The target, the ABM domain of the 42.8 kDa protein in the whiE locus of Streptomyces coelicolor: VRVVLMLDVHDGMQQEFLDAYERIRDRVAAVPGHVSDQLCQSLENPTQWLLTSEWESAAPFLAWVNSDEHLDTVEPLATCVRDTHSLRYSVL

The starting binder, a nanobody numbered sequentially along its chain: DVQLVESGGGLVQAGGSLRLSCAASGFLSRVLGLYWGRQAPGKGREWVSGISIRSGRTAYAKSVKGRFTISRDNAKNTLYLQMNNLKPEDTALYYCARWDVGGDSQTYWGQGTQVTVSS

In silico complex, binder last:
């Protein structure tokens, strides 16, 4: 499963967002079923970001995203991200 | 479902103060952030200030830092925005929003409350 997360980061909060991402990335890498992630910034609009990740299947992703550990892990985003939109794809 | 209802807007002279309220109903256990936004005539929505539910950390747009204060009631159901030293450029429709976690985070917007600052 590939998860594509689009994020809109508040003006002036880029460094706080990057610091948060590094902590989140380290914790997520230890989650069962997680394969990889990549953070990208839009060339056209610097407040727009893309986080793409791969999971072995939907089950471990859904278990993690619905867990209390997930809430603790992503909490730093609460003051630096305005909007998020998540898309999920099967990998053929 | 969680609903958000804004109140406390009005007409105020420049230099004055207003306190906005946002009543949240429903369970907030999956909500990580609450924030205020505004939309002035002819402009897009602007983020104003946010607060993390779990940590209580606050953040402010540069245009309002030092003048506006975001806070929550200890009962966790009401968000406030104290607006001091208001300027004509603060005239906008103010709305509260929430940042939910659980697959697809969505911003839920209320009807808004109008703030008009006269010179």
């Amino acid at each position: 499963v590939r998860v594509v997360l689009m994020l809109d980061v508040h003006d002036g909060m880029q460094q706080e967002f990057l610091d948060a991402y590094e902590r989140i990335r380290d914790r997520v890498a230890a989650v069962p079923g997680h394969v990889s992630d990549q953070l990208c910034q839009s060339l056209e609009n610097p407040t727009q970001w893309l986080l793409t990740s791969e999971w072995e299947s939907a089950a471990p992703f859904l278990a993690w995203v619905n867990s209390d550990e997930h809430l603790d892990t992503v909490e730093p985003l609460a003051t630096c991200v305005r909007d998020t939109h998540s898309l999920r794809y099967s990998v053929l | 479902d969680v609903q958000l209802v804004e109140s406390g807007g009005g007409l105020v002279q420049a230099g004055g103060s207003l306190r906005l309220s946002c009543a949240a109903s429903g369970f907030l256990s999956r909500v990580l952030g609450l924030y205020w936004g505004r939309q002035a005539p002819g402009k897009g929505r602007e983020w104003v200030s946010g607060i993390s539910i779990r940590s209580g950390r606050t953040a402010y747009a540069k245009s309002v830092k030092g003048r506006f204060t975001i806070s929550r009631d200890n009962a966790k159901n009401t968000l406030y925005l104290q607006m001091n030293n208001l300027k004509p450029e603060d005239t906008a429709l103010y709305y509260c929003a929430r940042w939910d976690v659980g697959g697809d985070s969505q911003t839920y917007w209320g009807q808004g409350t109008q703030v008009t600052v006269s010179s």

The site on the target joins a helical stretch, D68 to T79, to a strand running from R82 to R88. The helical part mixes acidic side chains (D68, D72, E75) with nonpolar ones (L71, V74, L77, A78).

Each mutant is compared with the parent sequence, meaning the best design so far. All structures and outcomes are computed predictions, not measurements.

If L32I/W99P were the only difference from the parent sequence, would binding remain the same?

Prediction: Yes, about the same. In CDR3, proline gives up tryptophan's packing against target L77, A78 and T84. In CDR1, I32 reaches target L77 and A78, while the backbone of binder D100 takes over hydrogen bonding to T84. These gains may offset the loss. The parent stays.

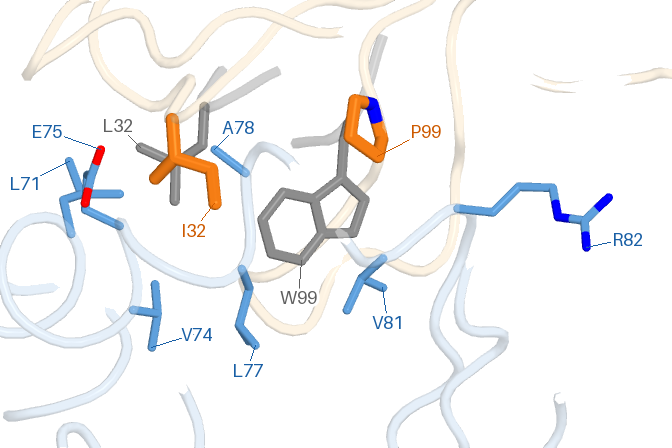
L32I/W99P near target L71, L77 and A78, with old side chains gray, new ones orange and target residues blue. Throughout, dashed lines are the polar contacts of just the one model drawn; the text follows the consensus of the predictions, so the two can differ.

Does R54S/S55Q leave binding unchanged?

Prediction: No, binding goes down. In the parent's CDR2, R54 forms a salt bridge with target D72, and S55 hydrogen-bonds to target E75. The mutant cannot be placed reliably, so lost charge pairing is only a possible cause.

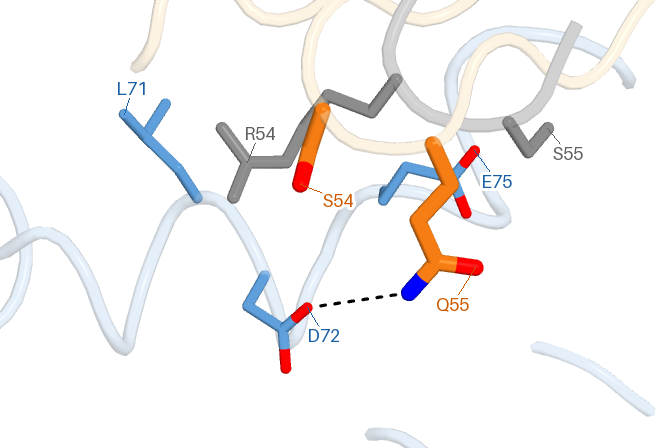
R54S/S55Q beside target L71, D72 and E75.

What would you expect if R30S/S55Y were applied to the binder?

Prediction: Expect stronger binding. S30 gives up arginine's hydrogen bond to the target V65 backbone, but Y55 lies against target E75 and hydrogen-bonds to D72. Binder R54 also gains a salt bridge with target D68. A better fit to the acidic helix may explain the gain, and both substitutions carry forward.

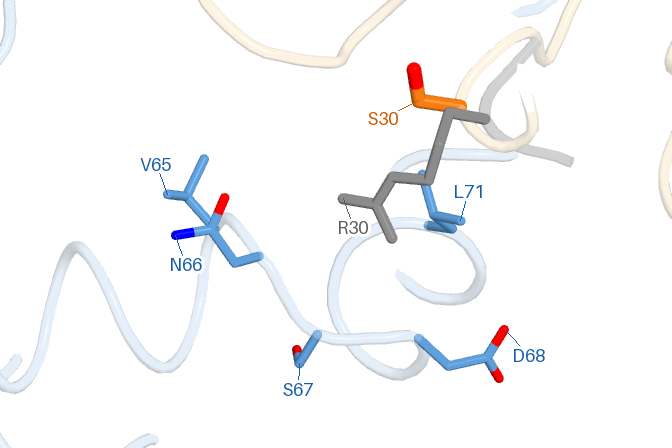
R30S near target V65, D68 and L71.

Would I51L/S52N be a gain or a loss for binding?

Prediction: A large loss. Binder I51 only grazes target T79, whereas S52 hydrogen-bonds to target E75. Asparagine may fit poorly where a small hydroxyl sat, though there is no dependable model of this complex.

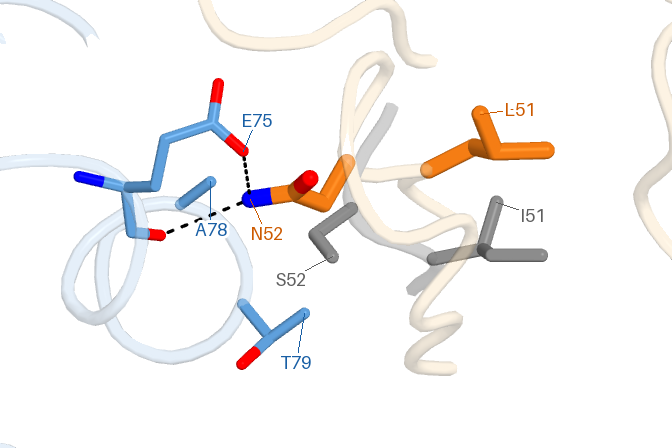
I51L/S52N beside target E75, A78 and T79.

What does Y55S/R57A do to binding?

Prediction: It weakens binding. S55 hydrogen-bonds to target E75 but lacks tyrosine's bond to D72. A57 loses arginine's salt bridge with target E75 and its hydrogen bonds to T79 and the nearby backbone. Either loss could contribute.

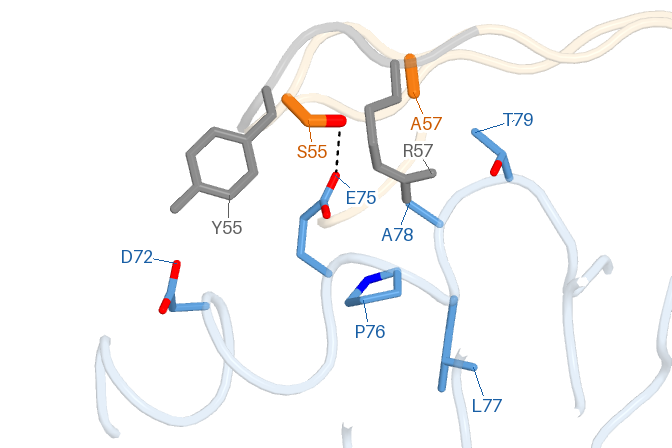
Y55S/R57A near target D72, E75 and T79.

Should R54W/V101N bind worse than the parent sequence?

Prediction: Yes, far worse. Tryptophan removes the charge that pairs with target D68, and asparagine puts a polar group where CDR3's valine rests on target H70. No trustworthy binding arrangement emerges to show which matters more.

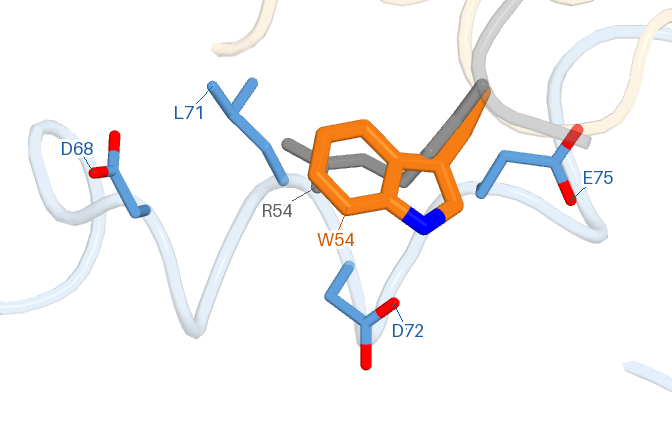
R54W beside target D68, D72 and E75.

If R57S/D104P were the only change, would binding remain the same?

Prediction: No, it would fall sharply. The replaced residues form salt bridges with target E75 and R88, respectively, and proline may also distort CDR3. The mutant's position on the target is uncertain, so these explanations are tentative.

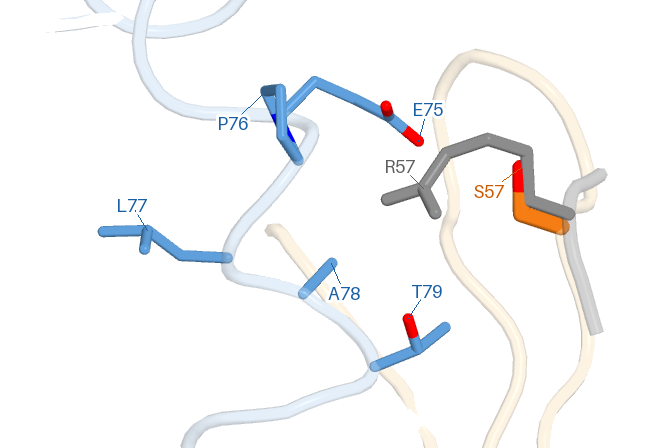
R57S near target E75, P76 and T79.

Does S29F/R57A leave binding unchanged?

Prediction: No, binding goes down. Despite its size, F29 in CDR1 only brushes target N66 and L71, while A57 again sheds arginine's polar contacts. The recurring decline suggests that position 57 benefits from a long, basic side chain.

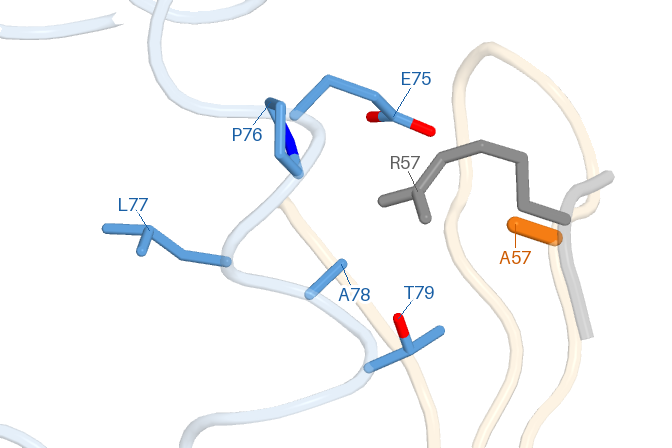
R57A near target E75, P76 and T79.

What would you expect from Y35N/R54S?

Prediction: Expect much weaker binding. In the parent, Y35 in CDR1 hydrogen-bonds to the target V81 backbone and leans on R82, while R54 pairs with target D68. Shorter replacements may not span those gaps, but the complex is too uncertain to tell.

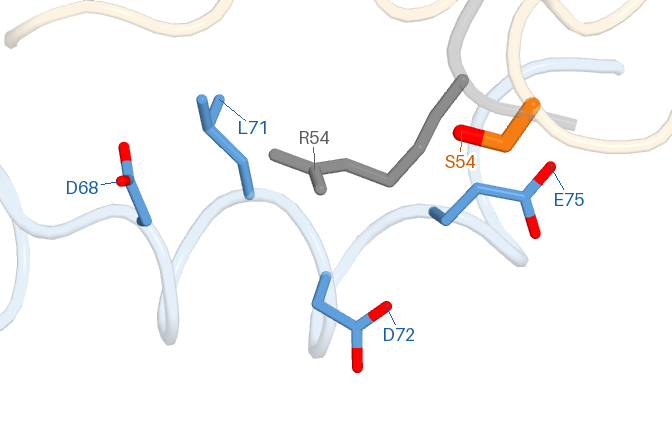
R54S beside target D68, D72 and E75.

Would R57K/S105Y be a gain or a loss?

Prediction: A large gain. In CDR3, serine offered only a hydrogen bond to target T84. Y105 bonds to that residue through its backbone, packs against target L5, H70 and S86, and hydrogen-bonds to H70. K57 stays against target T79 and forms a salt bridge with E16 instead of E75. A ring bridging helix and strands plausibly helps, although the two effects are not separated. Both substitutions join the parent sequence.

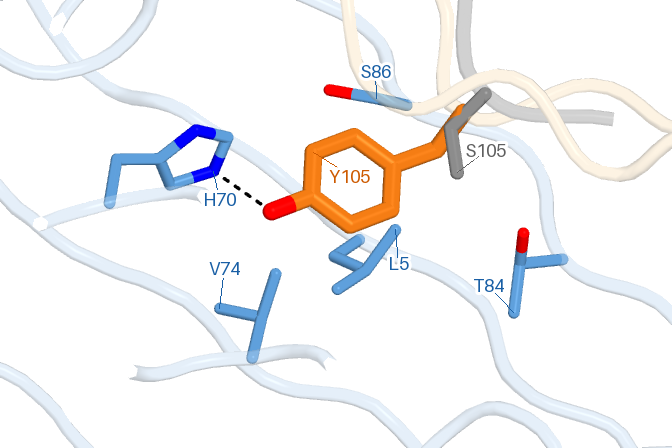
S105Y among target L5, H70, T84 and S86.

What does S30I/Y105G do to binding?

Prediction: It greatly weakens binding. I30 gains contact with target N66, but G105 has no side chain to fill the space by target L5 and H70. CDR2 also loses contacts with target E75. The result supports a role for the tyrosine without isolating it.

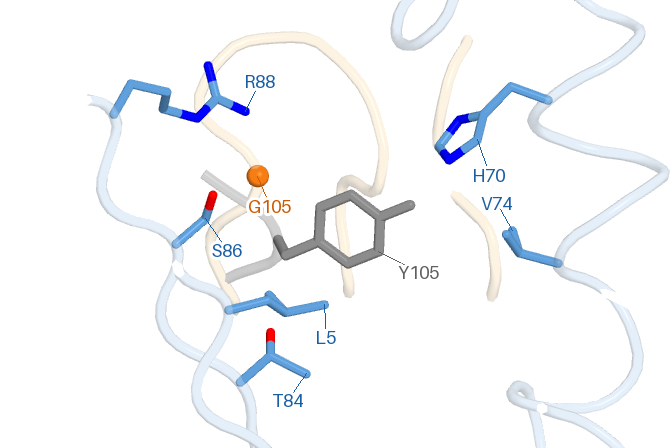
Y105G among target L5, H70 and S86.

Should L32I/V101Y bind worse than the parent sequence?

Prediction: Yes, far worse. Binder L32 and V101 both lie against target V74, and the mutant finds no convincing fit. Since L32I appeared earlier without a net penalty, crowding by the bulky Y101 seems the likelier cause.

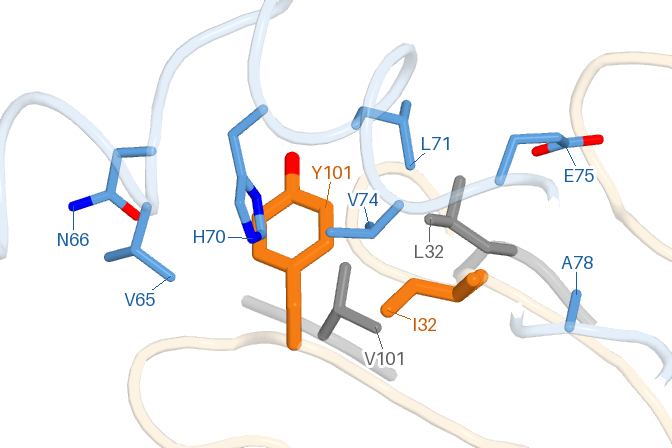
L32I/V101Y near target H70, L71 and V74.

If Y35R/A59V were the only difference, would binding remain the same?

Prediction: Yes, roughly. R35 hydrogen-bonds to the target backbone at V81 and R82 instead of A78, and V59 in CDR2 touches target T79 as alanine did. Small packing gains elsewhere may balance lost contacts with target E75. Neither substitution is kept.

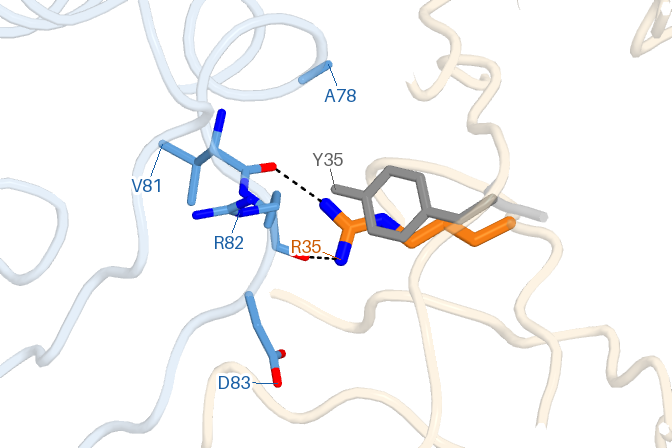
Y35R beside target A78, V81 and R82.

Does G50L/R54Y leave binding unchanged?

Prediction: No, binding drops steeply. Y54 cannot form arginine's salt bridge with target D68. Binder G50 has no consistent target contact, but leucine there might crowd CDR2. Without a reliable structure, both ideas remain inferences.

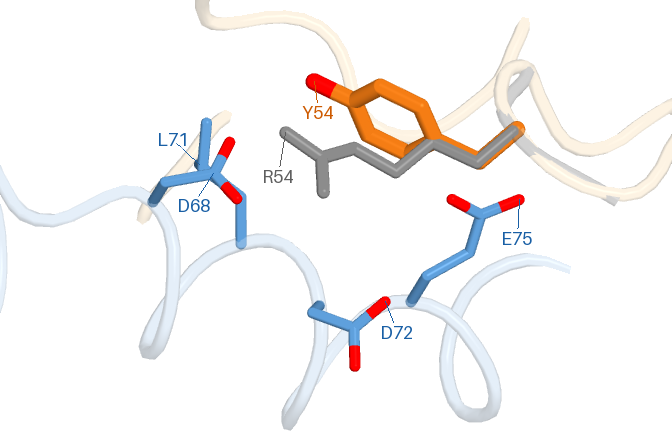
R54Y, laid onto the parent's pose, beside target D68, D72 and E75.

What would you expect from R54V/W99L?

Prediction: Expect much weaker binding. V54 packs against the helix but cannot pair with target D68. L99 loses tryptophan's broad packing and its hydrogen bond to target T84. W99 was replaced once before at no net cost, which casts suspicion on the lost charge, though both may matter.

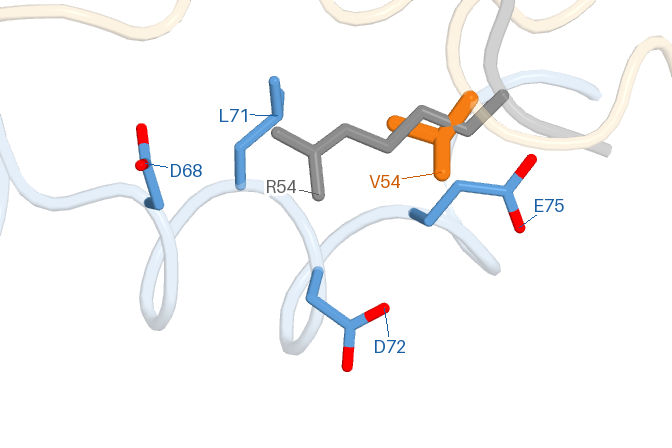
R54V beside target D68, L71 and E75.

Would Y55S/Q106R be a gain or a loss?

Prediction: A gain. S55 loses the bond to target D72 but still hydrogen-bonds to E75. In CDR3, R106 packs against and hydrogen-bonds to target H85, just as glutamine did, so these contacts alone do not explain the gain. New bonds from binder Y35 and T107 to the target backbone at V81 and R82 may contribute. Both substitutions carry forward.

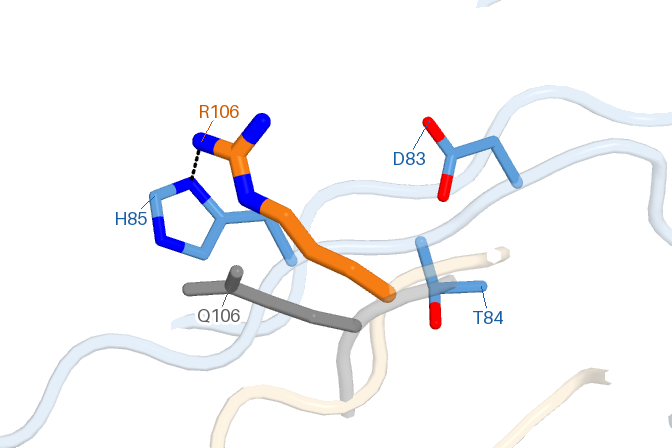
Q106R beside target D83, T84 and H85.

What does L32V/R106V do to binding?

Prediction: It weakens binding greatly. The shorter V32 no longer reaches target L71 and V74, and V106 loses the hydrogen bond and close packing with target H85. The binder appears to loosen at both helix and strand.

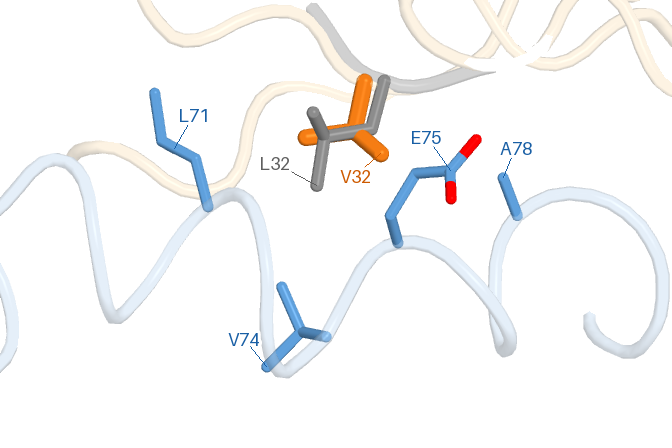
L32V near target L71, V74 and E75.

The best design overall carries R30S/R57K/S105Y/Q106R, with position 55 back to serine. Its interface is modelled with confidence, and it is predicted to bind far better than the start.

Its sequence: DVQLVESGGGLVQAGGSLRLSCAASGFLSSVLGLYWGRQAPGKGREWVSGISIRSGKTAYAKSVKGRFTISRDNAKNTLYLQMNNLKPEDTALYYCARWDVGGDYRTYWGQGTQVTVSS

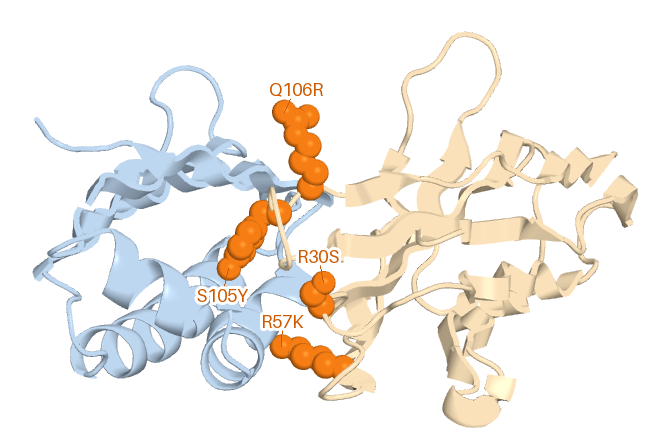
The whole final complex, with the target pale blue, the binder pale orange and side chains that differ from the start as orange spheres.

Against this target's acidic helix, the predictions favor a basic, hydrogen-bonding CDR2: R54 pairing with target D68 and D72, S52 bonding to target E75, and a long basic residue at 57 beside target T79. Position 55 accommodates serine or tyrosine. The helix's nonpolar surface suits binder L32, V101 and W99, although the tryptophan is not always essential.

Along the strand, the predictions favor tyrosine at binder position 105, reaching target L5, H70 and S86, and a long polar residue such as arginine at 106 against target H85. Binder T107 and either tyrosine or arginine at 35 add hydrogen bonds to the target backbone.

Because the substitutions come in pairs, each preference is an inference. With that limit, the predictions argue against removing the charge at binder position 54, placing small residues at 57 or 105, shortening 32 and 106 together, or adding bulk at 50, 52 or 101.